The target is the nucleotidyltransferase AbiEii toxin of a type IV toxin-antitoxin system from Granulicella aggregans.

Target sequence: MDPYDIALCKLKRDNDRDFQDMLFLARTTPFDLEVFEQRYREELRPYLFGSVGEADLTFARWMEAIKEDRGKAED

Starting antibody Fv, numbered sequentially along each chain: VH: EVQLVESGGGLVQPGGSLRLSCAASGYTKTILYAHWVRQAPGKGLEWVARVNPILLVPSYNQKFKGRFTLSVDNSKNTAYLQMNSLRAEDTAVYYCARNNLDWWGQGTLVTVSS VL: DIQMTQSPSSLSASVGDRVTITCRSSQSLSSSIINWLVHWYQQKPGKAPKLLIYTISNLASGVPSRFSGSGSGTDFTLTISSLQPEDFATYFCSQLAKLPYTFGQGTKVEIK

Folding the sequences together gives this model.
Amino acid sequence: MDPYDIALCKLKRDNDRDFQDMLFLARTTPFDLEVFEQRYREELRPYLFGSVGEADLTFARWMEAIKEDRGKAED
Amino acid sequence: EVQLVESGGGLVQPGGSLRLSCAASGYTKTILYAHWVRQAPGKGLEWVARVNPILLVPSYNQKFKGRFTLSVDNSKNTAYLQMNSLRAEDTAVYYCARNNLDWWGQGTLVTVSS
Amino acid sequence: DIQMTQSPSSLSASVGDRVTITCRSSQSLSSSIINWLVHWYQQKPGKAPKLLIYTISNLASGVPSRFSGSGSGTDFTLTISSLQPEDFATYFCSQLAKLPYTFGQGTKVEIK
Repeated sequence: MDPYDIALCKLKRDNDRDFQDMLFLARTTPFDLEVFEQRYREELRPYLFGSVGEADLTFARWMEAIKEDRGKAED
Repeated sequence: EVQLVESGGGLVQPGGSLRLSCAASGYTKTILYAHWVRQAPGKGLEWVARVNPILLVPSYNQKFKGRFTLSVDNSKNTAYLQMNSLRAEDTAVYYCARNNLDWWGQGTLVTVSS
Repeated sequence: DIQMTQSPSSLSASVGDRVTITCRSSQSLSSSIINWLVHWYQQKPGKAPKLLIYTISNLASGVPSRFSGSGSGTDFTLTISSLQPEDFATYFCSQLAKLPYTFGQGTKVEIK
């Protein structure tokens, strides 16, 4: 499984452990946020019957947290 | 049932300090962000600050950075807003909210007056 | 900062009327899912805001289906298809796409 497949599986489940695993994944691989969003839009989002709004919120929170974590490292 | 309860509001003189608390309870799911939002009497909503309780790095509306400090005590599921050098224009109801501002507490009133 | 400008500032309508409130962002909110974090809130006097619509068009839990949201880019709308007496309130849009998060100035809806 590539890092994006792993991240999408964890996003679908969305618990505290999954969020921390996601941060670890984003820190330890060349994790491109534009690729992650493209993969979310193309590979997971179309198949989320009845829960797209909640998944979009989770995805947005995870993207923001990864950016926030990366901003810490740059300073 | 999820509940957010603010406390610590009251009357304070200009230049004074006050610490607000937001205790959270009843959670059965991931809580990613804690926020403070304020509303002056008869006015609109103004976002103050947020913190992710896992990353522990707060973000502030630049208007308040340096005077207001957001912190978290994860052992108590409580977020704090330390407000210093208070001014009359800081008079407002202060709400805490979670994640994407989807759940709000009842608010606590802060009045800054001589 | 992204400014959110609501229109109208207030309106009066009768029970059963269709009401539309608009919100315009000072920057386009269309290129990424995080830019879709445009939300609508209802606030009654003396109460905290209540989430009605999240992520442009999704109905929050327990919110009646007469409420709906739409929009893209810079233009967003909240629609109440058939106004009810309990809908007397002030409505706010918000953006949570870029810090600092910002709200529209509010639209007060009065029932004739």

All structures and binding effects described here are predicted by computation, and none has been measured.

The first mutant combines VH L32R and VH I54V, and is expected to be a weaker binder than the starting template. VH R32 forms a salt bridge with target D14 and stays against F19, but gives up the leucine's contact with R61. The shorter VH V54 keeps target F19 and loses Q20. Lost packing may outweigh the new charge pair.

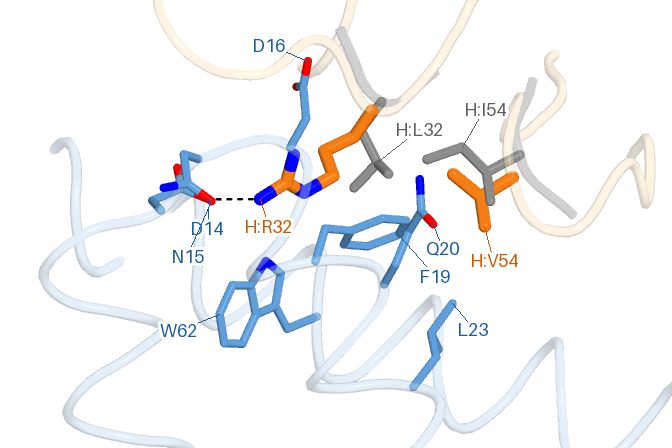
VH L32R and I54V near target D14, F19 and Q20, with old side chains in gray, new ones in orange and target residues in blue. The close-ups each come from a single predicted structure, whose polar contacts are dashed; only those that persist from model to model count as bonds in the text.

Pairing VL Y54G with VL N58F is disfavored by the calculation. VL Y54, a framework residue, lies against target G53 and L57, and glycine leaves no side chain to do so. VL F58 picks up target V52 and G53, and VL T55 meets L57, but these contacts apparently do not compensate.

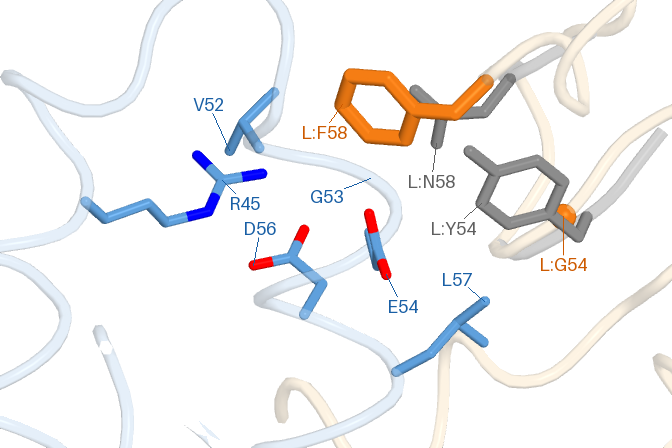
VL Y54G and N58F near target V52, G53 and L57.

VL L37G together with VL Y54G is computed to be strongly unfavorable. The swaps strip away the side chains covering target A60, G53 and L57, and may also loosen the binder's backbone. The mutant cannot be placed reliably on the target, so its contacts are unknown.

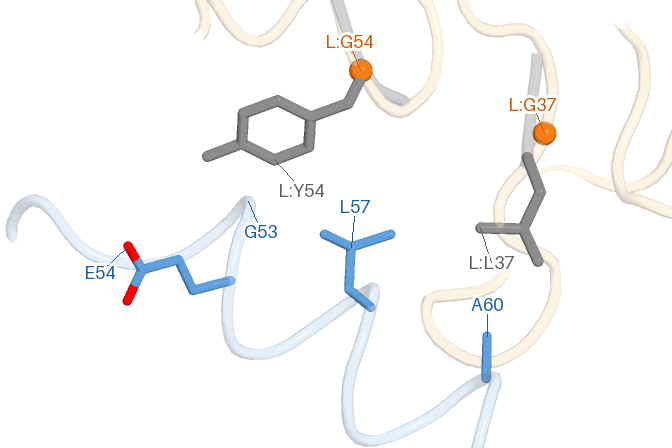
VL L37G and Y54G, laid onto the template's pose, near target G53, L57 and A60.

With VH L32W and VL W36Q, predicted binding is essentially unchanged. VH W32 touches target F19 and R61 as the leucine does, while VL Q36 gives up the tryptophan's contacts with target R41 and R45. Either both swaps matter little or their effects cancel.

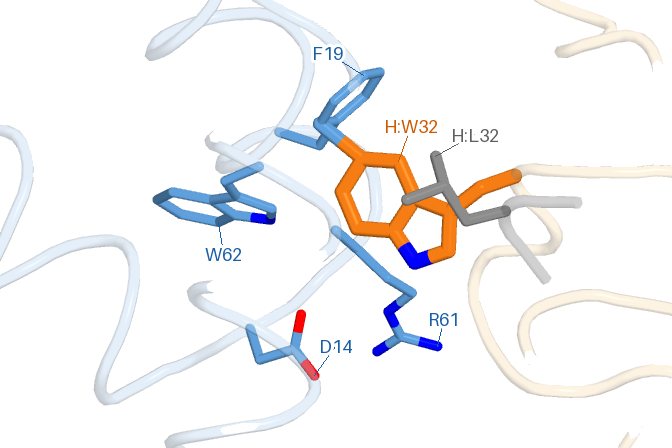
VH L32W beside target F19 and R61.

The mutant carrying VH I54Y and VH D102Q is expected to be a stronger binder. VH Y54 preserves the contacts with target F19 and Q20 and adds a hydrogen bond to D16, although VH T30 loses its own bond to that residue. VH Q102 only grazes target L57, but it removes a negative charge near an acidic target. Either swap could contribute, and both enter the template.

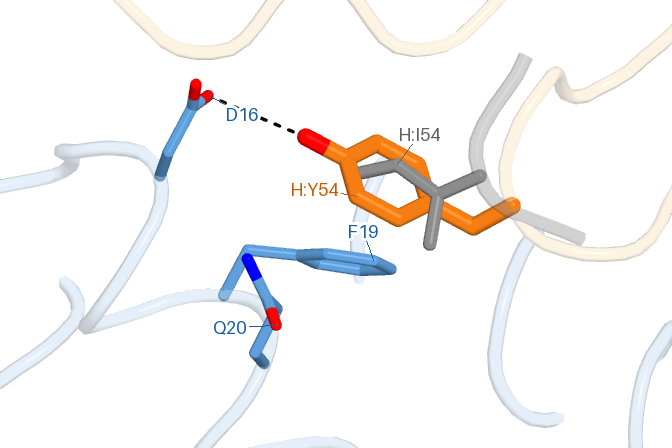
VH I54Y beside target D16, F19 and Q20.

The calculation strongly disfavors VH T30N combined with VL Y54W. In the template, VH T30 hydrogen-bonds to the backbone of target N15 and D16 and touches F19, while VL Y54 covers target G53 and L57. The larger replacements may fit poorly, but no dependable binding pose emerges to show it.

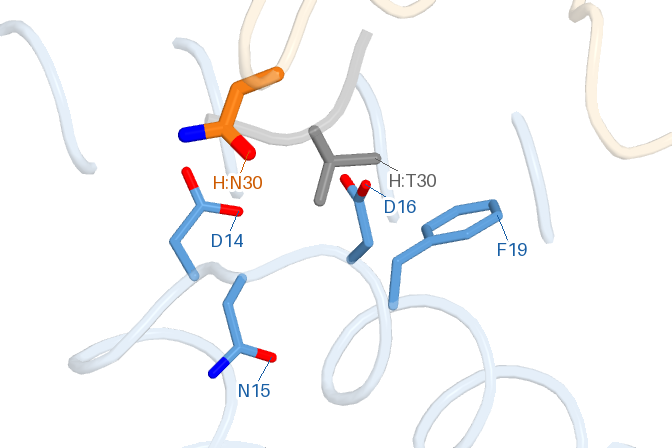
VH T30N near target N15, D16 and F19.

VH N100L with VL Y54D is computed to be unfavorable. VH L100 touches target L57, A60 and R61, but cannot make the asparagine's hydrogen bond to R61. VL D54 retains target L57 and loses G53. It also brings a carboxylate toward the region of target E54 and D56, where repulsion is plausible.

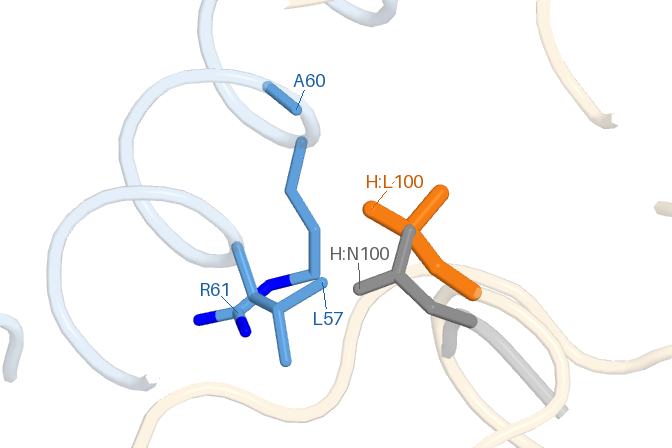
VH N100L beside target L57, A60 and R61.

The adjacent swaps VL S30G and VL S31P are favored by the calculation. Neither serine has a lasting target contact. VL P31 just brushes target R41, and elsewhere VH Y33 gains contact with target E64, which explains little. Glycine and proline may instead help CDR-L1 adopt a suitable shape. Both are carried into the template.

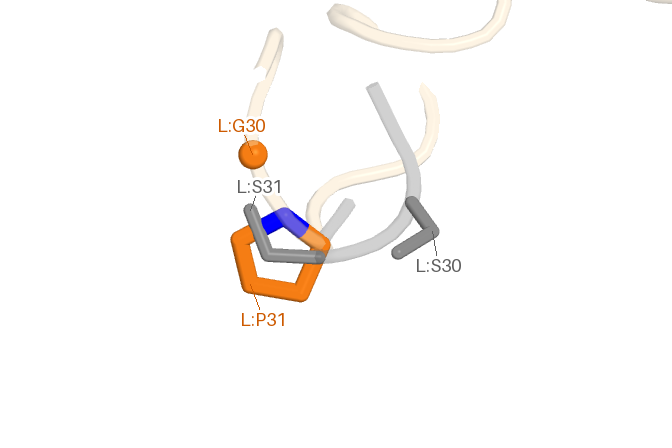
VL S30G and S31P, with no target residue close enough to be drawn.

A mutant with VH Y33R and VH N52T is expected to bind more weakly. VH R33 replaces the tyrosine's contacts with salt bridges to target E64 and E68, and VH T52 touches target F19 and hydrogen-bonds to E68. However, VH T30 loses its hold on target N15, D16 and F19. VH R50 already pairs with both glutamates in the template, so a second arginine may add little.

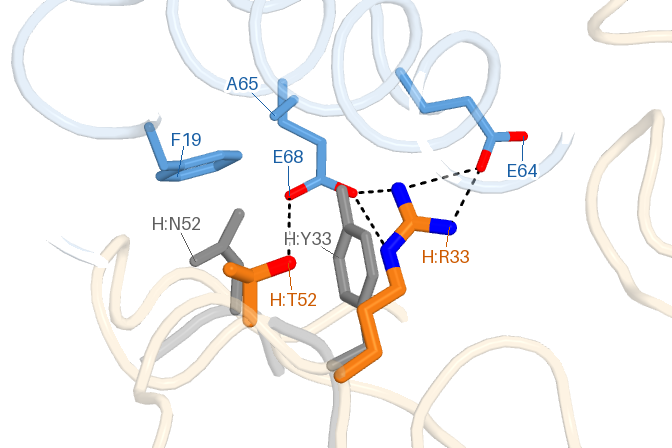
VH Y33R and N52T near target F19, E64 and E68.

The single swap VL W36K is computed to be neutral. The tryptophan rests against target R41 and R45, whereas the lysine finds no stable partner. Because this swap stands alone, it suggests that the ring's contacts contribute little overall.

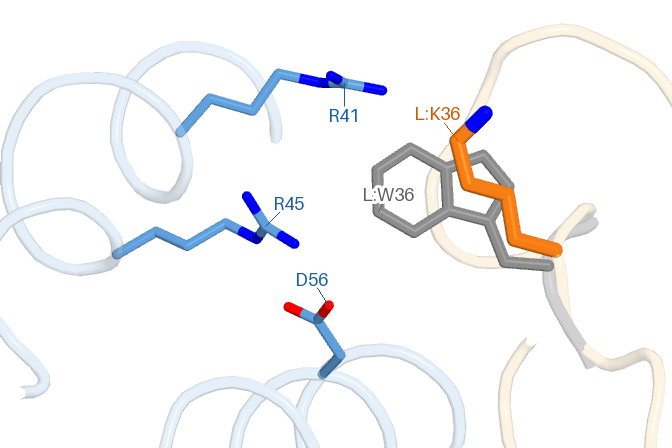
VL W36K near target R41, R45 and D56.

Introducing VH L32Y and VL I33Y gives what is expected to be a much weaker binder. VH Y32 keeps target F19 and R61. VL I33 nestles among target E37, Y40, R41, D56 and F59, with a backbone hydrogen bond to E37, but the tyrosine only skims E37 and R41. The likelier culprit is VL Y33, whose ring seems too large for a pocket suited to isoleucine.

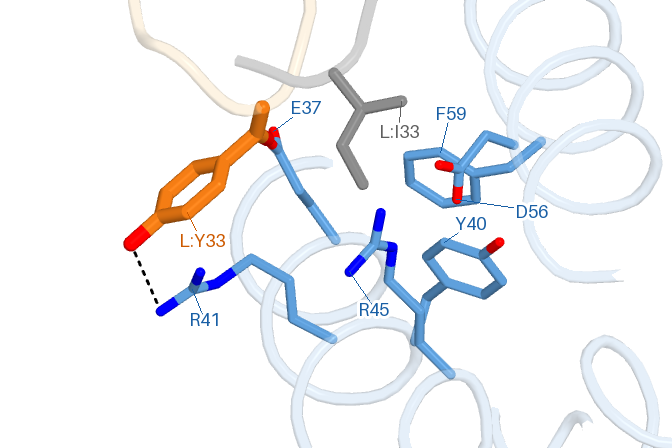
VL I33Y near target E37, Y40, R41, D56 and F59.

VH N99D plus VL I33K is disfavored by the calculation. VH D99 touches target R61 as the asparagine does, without forming a salt bridge. VL K33 leaves the isoleucine's pocket altogether, and VL I34 shifts from target A60 and M63 to Y40. A charged side chain is probably a poor match for this partly aromatic pocket.

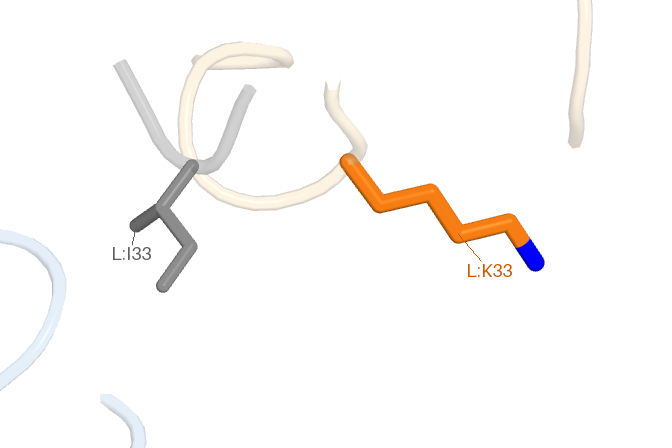
VL I33K, with the old binder laid onto the new pose and no target residue close enough to be drawn.

The combination of VH Y54I and VL W36G is computed to be unfavorable. Back as isoleucine, VH 54 keeps target F19 but loses Q20 and the hydrogen bond to D16. VL G36 no longer reaches target R41 or R45. Since lysine is tolerated at VL 36, losing the tyrosine is the more likely cause, though glycine could also unsettle its loop.

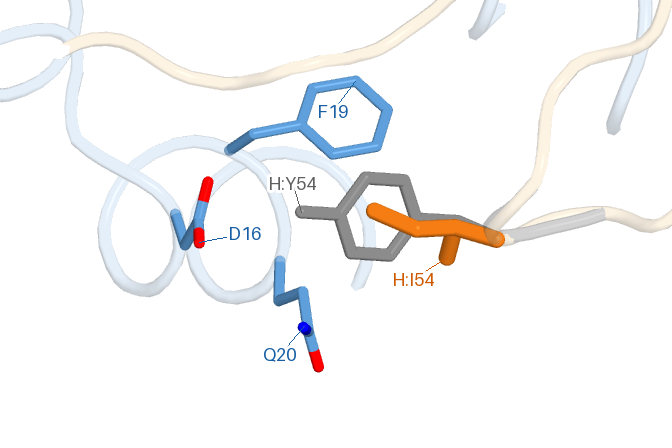
VH Y54I beside target D16, F19 and Q20.

VL W36R alone leaves the predicted affinity about where it was. The arginine loses the ring's contacts with target R41 and R45 and sits close to the like charge of R45. Even so there is no clear penalty, which again suggests a tolerant position.

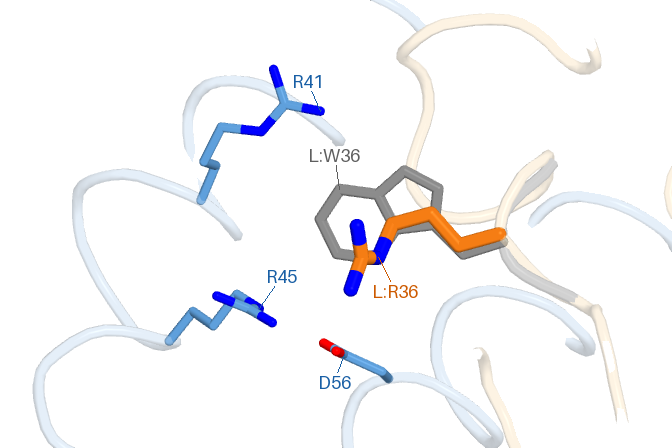
VL W36R near target R41, R45 and D56.

The calculation neither favors nor disfavors VH Y33H. Histidine keeps the hydrogen bond to target E68 and lies against that residue instead of E64. A smaller polar ring appears to serve equally well.

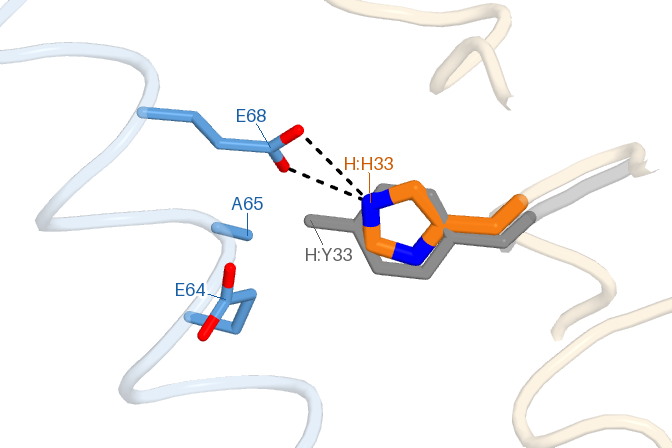
VH Y33H beside target E64, A65 and E68.

VH T30S with VH Y33F is expected to bind about as well as the template. VH S30 trades the threonine's contacts with target N15, D16 and F19 for hydrogen bonds to D14, and still bonds to R61. VH F33 cannot hydrogen-bond to target E68, but lies along R61, E64 and A65. That bond therefore seems replaceable, at least in this pairing.

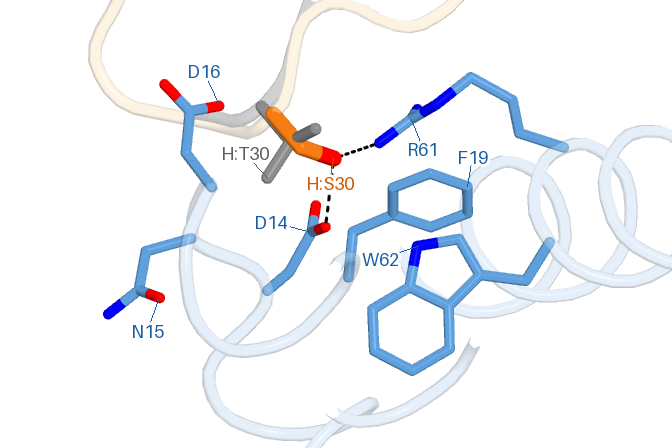
VH T30S near target D14, N15, D16 and R61.

The swap VH I31N is strongly favored by the calculation. The isoleucine makes only glancing contact with target D16, whereas asparagine hydrogen-bonds to both D16 and R61 and rests against F19. An amide can donate and accept hydrogen bonds, which probably suits a site between an acid and a base. Nearby, VH T30 rearranges its contacts and VH K29 gains a salt bridge to target D14, despite approaching the positive R61. VH N31 joins the template.

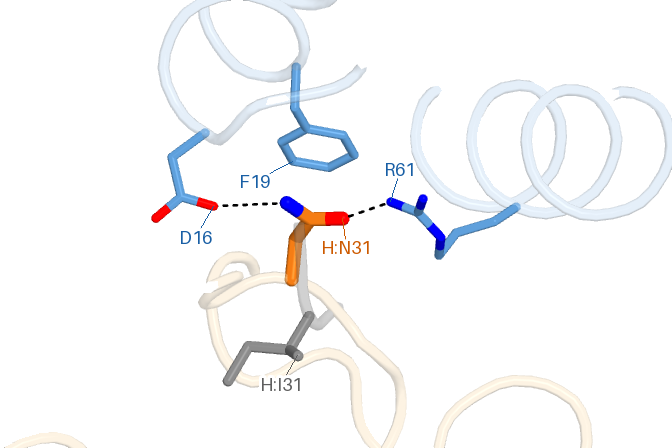
VH I31N beside target D16, F19 and R61.

Together, VH R50L and VL S32P are computed to be highly unfavorable. VH L50 forfeits the salt bridges to target E64 and E68 and scarcely reaches E68. VL P32 loses the serine's hydrogen bond to target E37, and the backbone bonds from VL P31 to target R41 and from VL I33 to E37 disappear too. Both chains lose polar anchors, so the cost cannot be assigned to one swap.

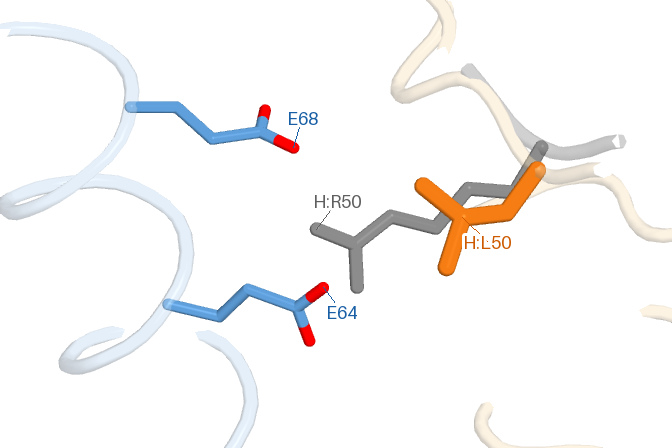
VH R50L near target E64 and E68.

The best design carries VH I31N, I54Y and D102Q with VL S30G and S31P, and is expected to be a much stronger binder than the starting antibody.

Final sequence: VH: EVQLVESGGGLVQPGGSLRLSCAASGYTKTNLYAHWVRQAPGKGLEWVARVNPYLLVPSYNQKFKGRFTLSVDNSKNTAYLQMNSLRAEDTAVYYCARNNLQWWGQGTLVTVSS VL: DIQMTQSPSSLSASVGDRVTITCRSSQSLGPSIINWLVHWYQQKPGKAPKLLIYTISNLASGVPSRFSGSGSGTDFTLTISSLQPEDFATYFCSQLAKLPYTFGQGTKVEIK

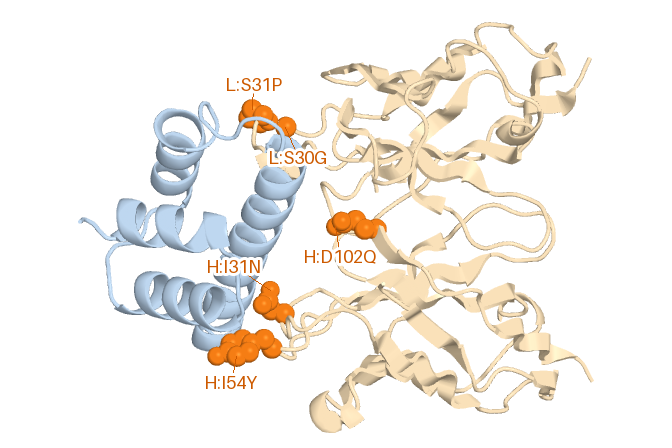
The final complex, with the target in pale blue, the binder in pale orange and side chains that differ from the start as orange spheres.

Around target D16, F19 and R61, the predictions favor a small amide at VH 31, the only gain traced to a single swap. They also favor tyrosine at VH 54, which in the final model lies against target F19, Q20 and L23 without its earlier bond to D16. A small hydroxyl side chain suits VH 30. Target E64 and E68 appear best served by arginine at VH 50 and a ring at VH 33.

On VL, the predictions favor isoleucine at 33 for the pocket around target Y40 and F59, serine at 32 for target E37, and the glycine and proline just before them. They also favor keeping VL L37 against target A60 and VL Y54 against target G53 and L57, while VL 36 accepts varied side chains.

The changes to avoid, inferred from paired swaps, are bulk or charge at VL 33, replacing VL Y54, and removing the polar anchors at VH 50 and VL 32. Adding arginine at VH 32 or VH 33 creates salt bridges, yet neither mutant is predicted to benefit.